Edits to a minibinder against a Lutibacter DUF1735 domain-containing protein

The target was a DUF1735 domain-containing protein from unclassified Lutibacter, possibly a single domain of it.

Target sequence: MRYLKYISIFLISFLIKSCTKDVDFDQIDDASIKTEYISTLVYFNLTATNFLDEFNNEITSIGDIIDAPISDESQDYLEKIEFTIITENSFDRDFLVQIAFFDKNNTLIYTLQPDVYIPANTTTLTTIIEIPETDIDVIYNTEYFGFILSLLPSSDGSVISNSDTSTLNLKSSAKLFFNFRKI

Starting binder sequence: DDDEEDEEEEILEKAIRIFKKIDESQKRRKSGGGDGFAYEEDESQSEALKELIQALEELLERKREKKARRA

Computed backbone of the complex, before any changes:
């Protein structure tokens, strides 16, 4: 009878430990909580027709805006952001990706530097861009987050053919570094 | 000592609100789409965020229970 109580307590304790291991609470010290969160952002897989209008003229800029609010409360605790952008480009053309931050009024606050350059004929290319703690205040009041993809001019004046089978793939994520320290 | 515990509780409440807002933002991204753009959530990251929120809520509840027992 007593053994069943102890077995149950042991099993509950084991399950509680398992649930908390996936978060970094073992690192809490001196009234501070540090955590990292990775948010996936944008994924696209584009083909030649994405860069051509109905008359086969090149569309040199395409973009999208996503919700990415940085709340007033986050401003005290967000230390830095690390963006990871993974691209694969089989086009014989270069591309540029710009990442922009907008407030609730759709006013441009900040453009992430440097721009992400995607060379022609590249396999997997990983670009990592940081907004460090010293600069993190530039993105305060962010409500929206924009990706702007530009097709750069060809070196020889050629245009993308609608029969081109090349692709441009992009995956992106942001790692947010929070420190919930006592002030 | 009571002031320090009240500050810690307030910080945890803010952290929970911050991560819940991040979760809501990610859900809006899933329902939205643009020209040639897509959003694909990694299920392991979505579960990790929910587990983080739950762990913070459990820590907050333990602090509140400890405070209530002293009062």
């Amino acid at each position: 009878m007593r053994y069943l109580k102890y077995i149950s307590i042991f099993l509950i304790s084991f399950l509680i430990k398992s649930c908390t291991k996936d978060v970094d609470f073992d690192q809490i010290d001196d009234a501070s909580i540090k955590t990292e969160y990775i948010s996936t952002l944008v994924y696209f897989n584009l083909t030649a027709t994405n860069f051509l209008d109905e008359f086969n003229n090149e569309i040199t800029s395409i973009g999208d805006i996503i919700d990415a609010p940085i709340s007033d409360e986050s401003q005290d605790y967000l230390e830095k952001i690390e963006f990871t952008i993974i691209t694969e480009n089989s086009f014989d053309r270069d591309f540029l990706v710009q990442i922009a931050f907008f407030d609730k009024n759709n006013t441009l606050i900040y453009t992430l530097q440097p721009d992400v350059y995607i060379p022609a004929n590249t396999t997997t290319l990983t670009t990592i861009i940081e907004i460090p703690e010293t600069d993190i205040d530039v993105i305060y009041n962010t409500e929206y987050f924009g990706f702007i993809l530009s097709l750069l001019p060809s070196s020889d004046g050629s245009v993308i053919s609608n029969s081109d089978t090349s692709t441009l793939n992009l995956k992106s994520s942001a790692k947010l570094f929070f420190n919930f320290r006592k002030i | 000592d009571d002031d320090e515990e009240d500050e810690e509780e307030e910080i945890l409440e803010k952290a929970i609100r911050i991560f819940k807002k991040i979760d809501e933002s990610q859900k809006r991204r899933k329902s939205g789409g643009g020209d040639g753009f897509a959003y694909e959530e990694d299920e392991s990251q979505s579960e990790a965020l929910k587990e983080l929120i739950q762990a913070l809520e459990e820590l907050l509840e333990r602090k509140r229970e400890k405070k209530a027992r002293r009062a």

All structures and binding effects described here were computed, and none was measured.

Variant 1, E4V/L12M/S25P, was predicted to be damaging relative to the starting design. All three edits lay in the binder's first helix. Neither design adopted a reliable position on the target, so contacts could not explain the decline, although proline may have disturbed the helix.

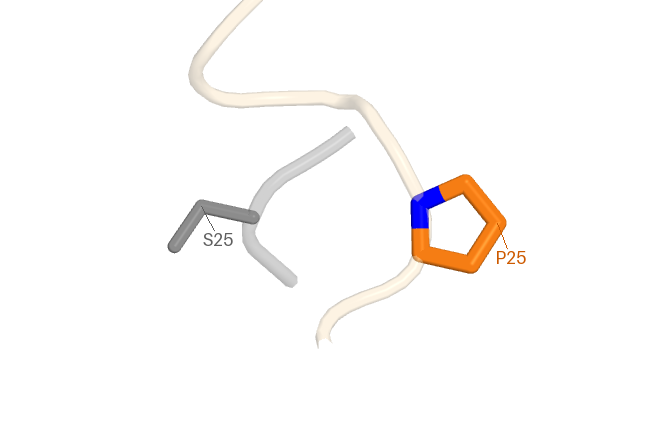
S25P, with the old binder overlaid on the new pose and no target residue near enough to draw; close-ups show old side chains in gray, new ones in orange and target residues in blue. In every panel, a dashed line is a polar contact in that particular model; a bond that most other predictions lack is treated as absent in the text.

Variant 2, S25N, left computed binding essentially unchanged. One small polar side chain replaced another in the first helix, and the binder's placement remained uncertain.

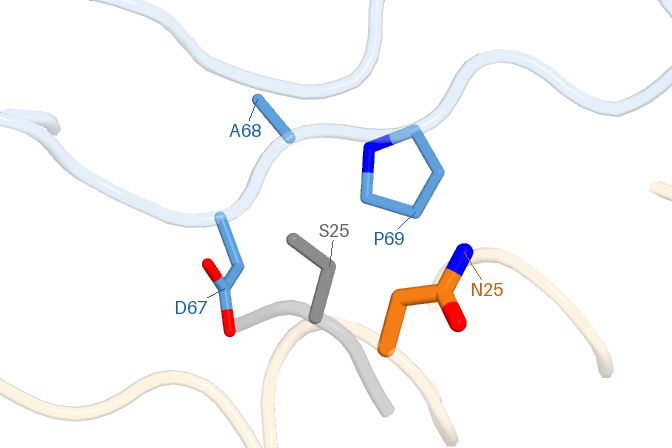
S25N with target D67, A68 and P69.

In variant 3, E4L was predicted to be tolerated. Exchanging an acid for a hydrophobic residue near the binder's N terminus produced no well-defined interface, and the starting design was kept.

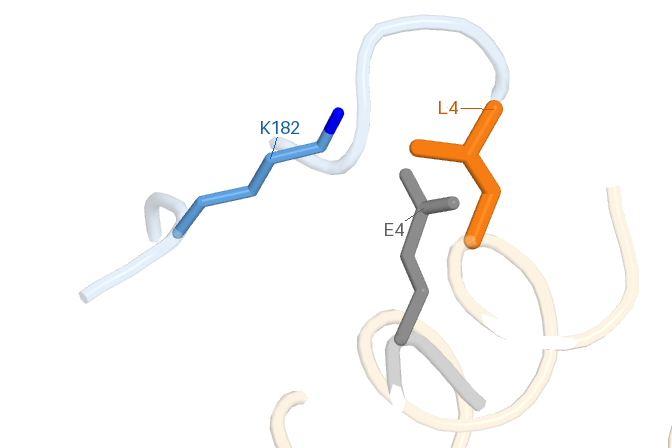
E4L with target K182.

Variant 4, I18N/S25H/G34H, was expected to reduce affinity. It removed a hydrophobic side chain from the first helix and placed histidines in that helix and the following loop. With the binding mode unresolved, no single edit could be blamed.

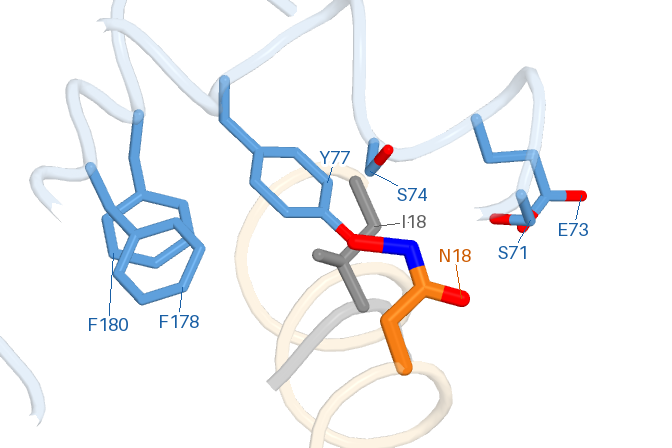
I18N with target S71, E73, S74, Y77, F178 and F180.

For variant 5, S25E/A38R/L52F, the predicted effect was neutral. New charges in the first helix and loop, together with an aromatic ring in the second helix, still gave no dependable docking arrangement.

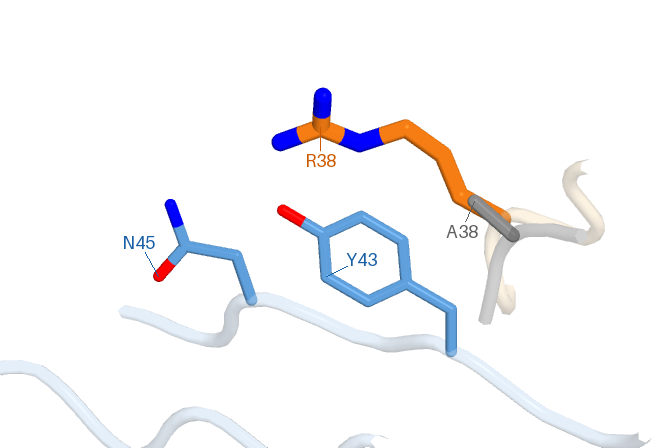
A38R with target Y43 and N45.

With K14F/A15Y, variant 6, computed binding went down. Adjacent aromatic rings added considerable bulk to the first helix and may have been hard to accommodate, but the model was too uncertain to show this.

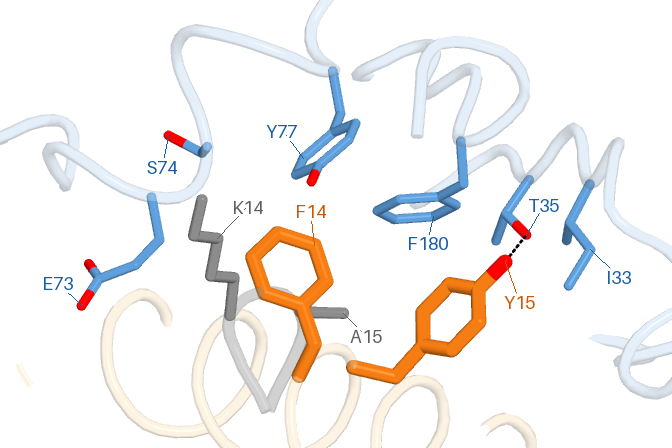
K14F/A15Y with target I33, T35, E73, S74, Y77 and F180.

Variant 7, I18P/L52F, had a negative predicted effect. No trustworthy contacts were available, though proline, which lacks a backbone amide hydrogen, could have interrupted the first helix. As in variant 4, the decline accompanied loss of binder I18 along with other changes.

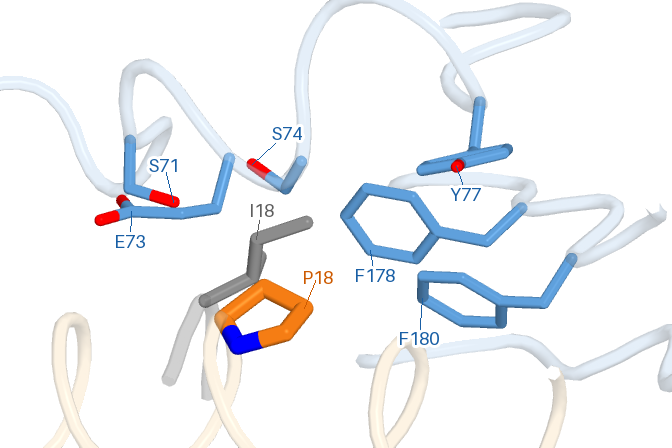
I18P with target S71, E73, S74, Y77, F178 and F180.

Variant 8, E8M/K66E, was predicted to be advantageous and replaced the starting sequence as the best design so far. The binder now took up a credible position, with M8 of its first helix resting against target A31 and I33. Flexible, nonpolar methionine plausibly suited these hydrophobic strand and loop residues better than glutamate. E66, in the binder's second helix, made no consistent contact, but its contribution could not be separated.

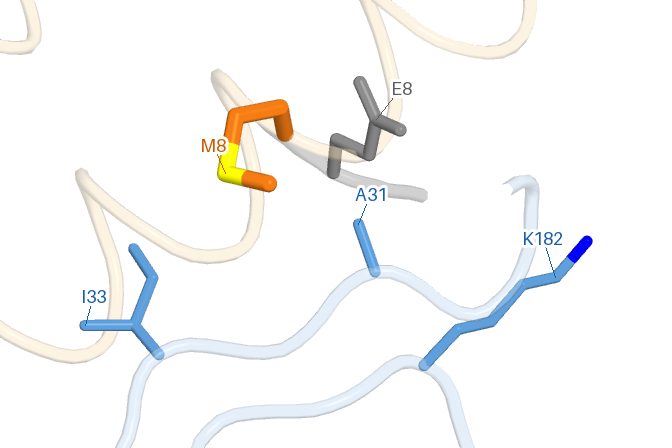
E8M with target A31, I33 and K182.

Variant 9, K14T, was expected to enhance affinity and was carried forward. Binder K14 had both packed against and hydrogen-bonded to Y77, on a target helix, whereas T14 kept only the packing. A hydrogen bond from binder R29 to target S39 also disappeared. These losses did not explain the gain, although a short side chain may have settled beside the ring at less cost in flexibility.

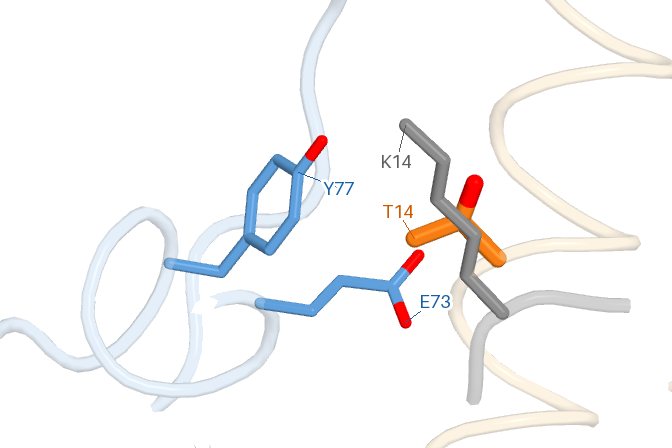
K14T with target E73 and Y77.

In variant 10, I11N/L49A/K63V, computed binding went up sharply, and all three edits were retained. Binder I11 had lain against target A31, I33, F180 and R181. N11 stayed against F180 and R181 and added hydrogen bonds to the backbone of A31 and F180, suggesting that its amide satisfied polar groups that isoleucine could not. In the second helix, A49 preserved the leucine's contact with target Y37, and V63 met target F25, where lysine had lacked a stable partner.

The binder also shifted, bringing its T14 against target F180, its Q26 against target S39 and its E66 against target F25. New backbone bonds and broader packing could both have helped, and no edit was tested alone.

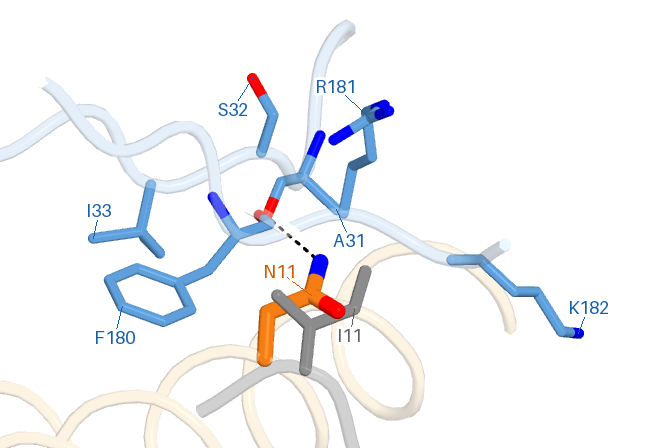
I11N with target A31, S32, I33, F180, R181 and K182.

The predicted effect of variant 11, F37P/L52E, was positive, making it the best design so far. In the binder's loop, F37 had packed against target F44, I62, G63 and D64, while P37 only grazed target Y43 and F44. In the second helix, L52 had merely brushed target I12, I16, E36 and Y37, whereas E52 formed a salt bridge with target K21 and a hydrogen bond with target T35.

Binder E4, M8 and F19 gained contacts with target I28, V23 and E36, respectively, while binder Q45 lost its hydrogen bond to the target I38 backbone. The new polar pairing may have outweighed the lost aromatic packing, though proline could also have helped by restraining the loop.

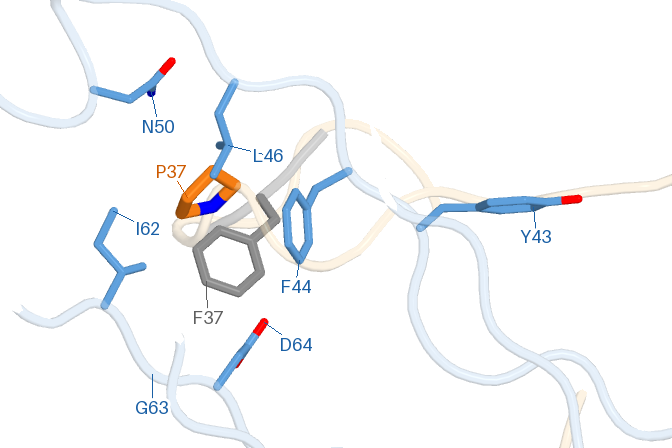
F37P with target Y43, F44, I62, G63 and D64.

Variant 12, K21E, made little difference to computed binding and was not kept. Binder K21, in the first helix, had formed a salt bridge with target E73, and the edit put a like charge there instead. The contacts did not account for this tolerance, which suggested that the bridge contributed little.

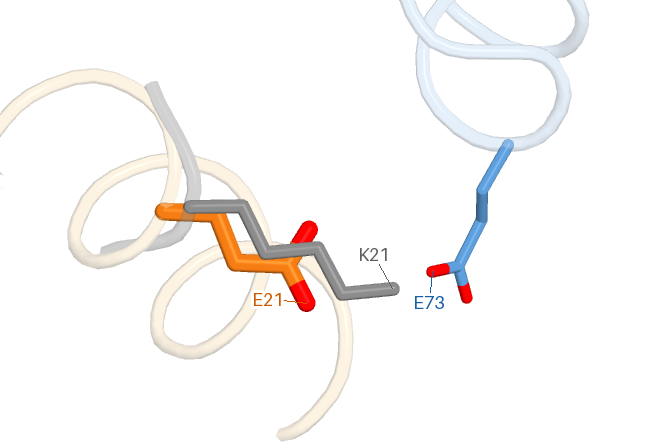
K21E with target E73.

Variant 13, I22M, was predicted to be tolerated but was not adopted. Like isoleucine, methionine in the binder's first helix lay against Y37 and F178 on the target's strands. This aromatic surface apparently accepted either a branched or an unbranched nonpolar side chain.

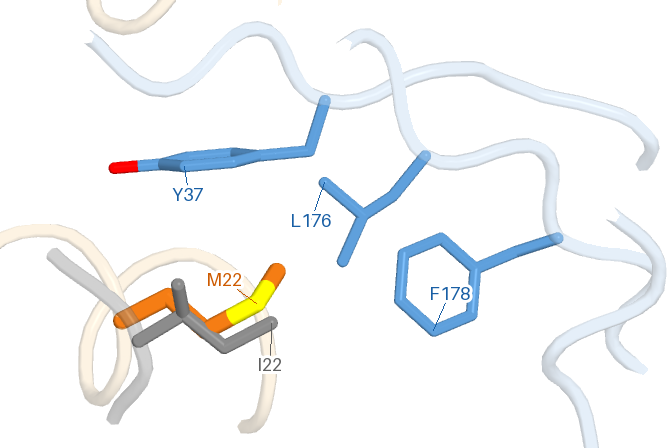
I22M with target Y37, L176 and F178.

Variant 14, E10Q/Q26L/E52R, was expected to reduce affinity greatly. Binder E10 had only a glancing contact with target K182, and Q10 had no persistent one. Binder Q26 had packed against and hydrogen-bonded to target S39, whereas L26 turned to target Y37. Binder R52 bonded to the backbone of target E36, giving up the glutamate's links to target K21 and T35.

The pose moved, and although binder Q45 gained contacts with the target I38 backbone and S39, binder E4 left target I28 and binder M8 left target V23 and I33. Charge reversal beside target K21 and loss of the glutamine's hydrogen bond were both plausible causes, but neither was isolated.

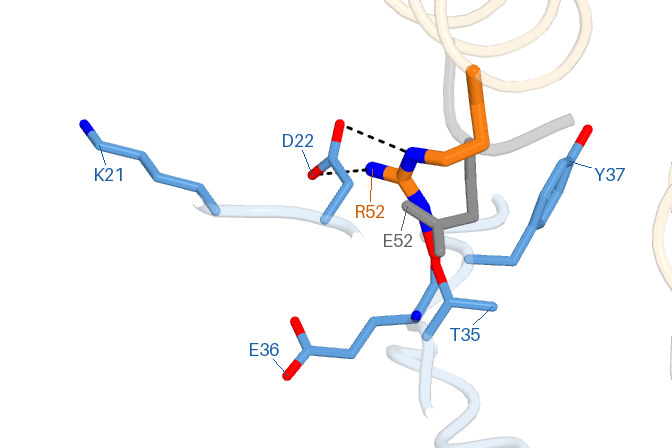
E52R with target K21, D22, T35, E36 and Y37.

With variant 15, A38G/A55S, computed binding stayed about level, and the edits were set aside. Binder loop position 38 only skimmed target Y43 and F44 as either alanine or glycine. In the second helix, S55 touched target K21 more lightly than alanine had, while binder I22 gained contact with target P69. These small side chains seemed to carry little of the interface.

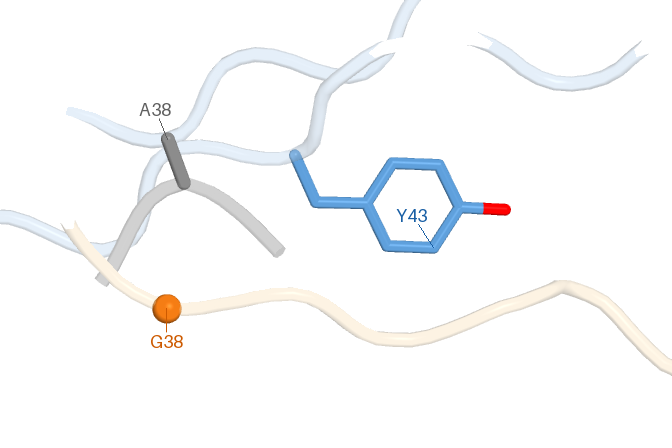
A38G with target Y43, the old binder overlaid on the new pose.

Variant 16, E47L/A55S/E61A, had no appreciable predicted effect and was not kept. Positions 47 and 61 of the binder's second helix made no lasting target contact before or after, which probably explained their tolerance. Binder S55 maintained packing against target K21 and binder L56 joined it, while binder R62 lost its hydrogen bond to that lysine's backbone.

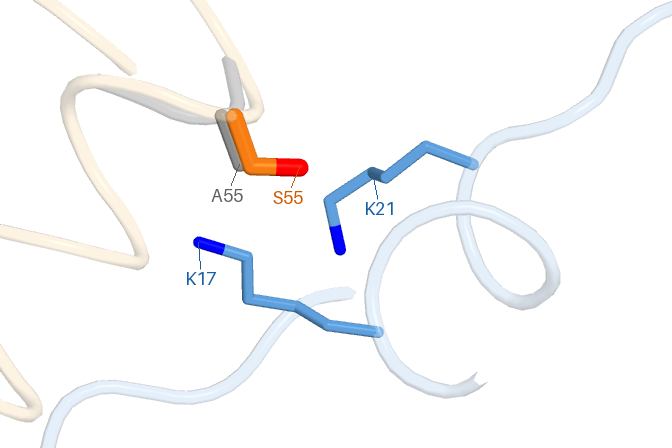
A55S with target K17 and K21.

The best design overall was variant 11, carrying E8M/N-terminal-helix edits I11N and K14T along with F37P/L49A/L52E/K63V/K66E. Its predicted binding was far better than that of the starting design, and its interface was modelled with confidence.

Final binder sequence: DDDEEDEMEENLETAIRIFKKIDESQKRRKSGGGDGPAYEEDESQSEAAKEEIQALEELLERVREEKARRA

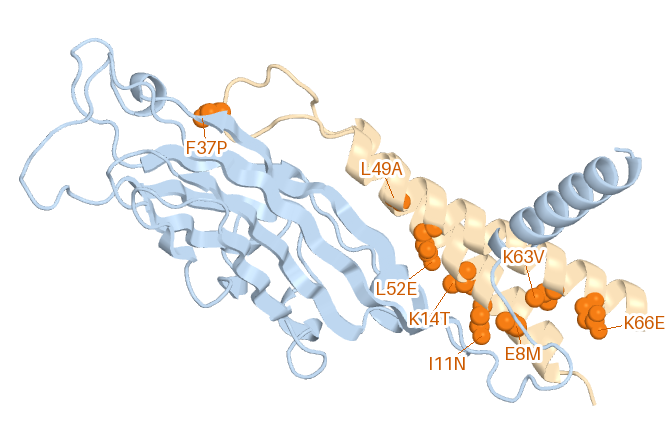
The final complex, with the target in pale blue, the binder in pale orange and side chains that differ from the start as orange spheres.

Overall, the predictions favored a binder whose first helix laid nonpolar side chains along the target's hydrophobic surface. Binder M8 covered target V23, I28, A31 and I33; binder A15, I18 and F19 met target F180; and binder F19 and I22 lay against target Y37 and F178, with methionine also accepted at 22. Short T14 was preferred to lysine beside target Y77. In the second helix, favored designs had small A49 against target Y37 and nonpolar V63 against target F25.

The favored polar residues had specific partners: an amide at binder position 11 for the backbone of target A31 and F180, glutamine at 26 for target S39, and an acid at 52 for target K21 and T35. Support for these came from combined edits. The charge at binder position 21 mattered little, and positions 38, 47, 55 and 61 accepted the substitutions tried in the docked design. With the same caution about combined edits, the predictions disfavored proline within the first helix, replacement of binder I18, paired aromatics at 14 and 15, and arginine at 52 together with leucine at 26.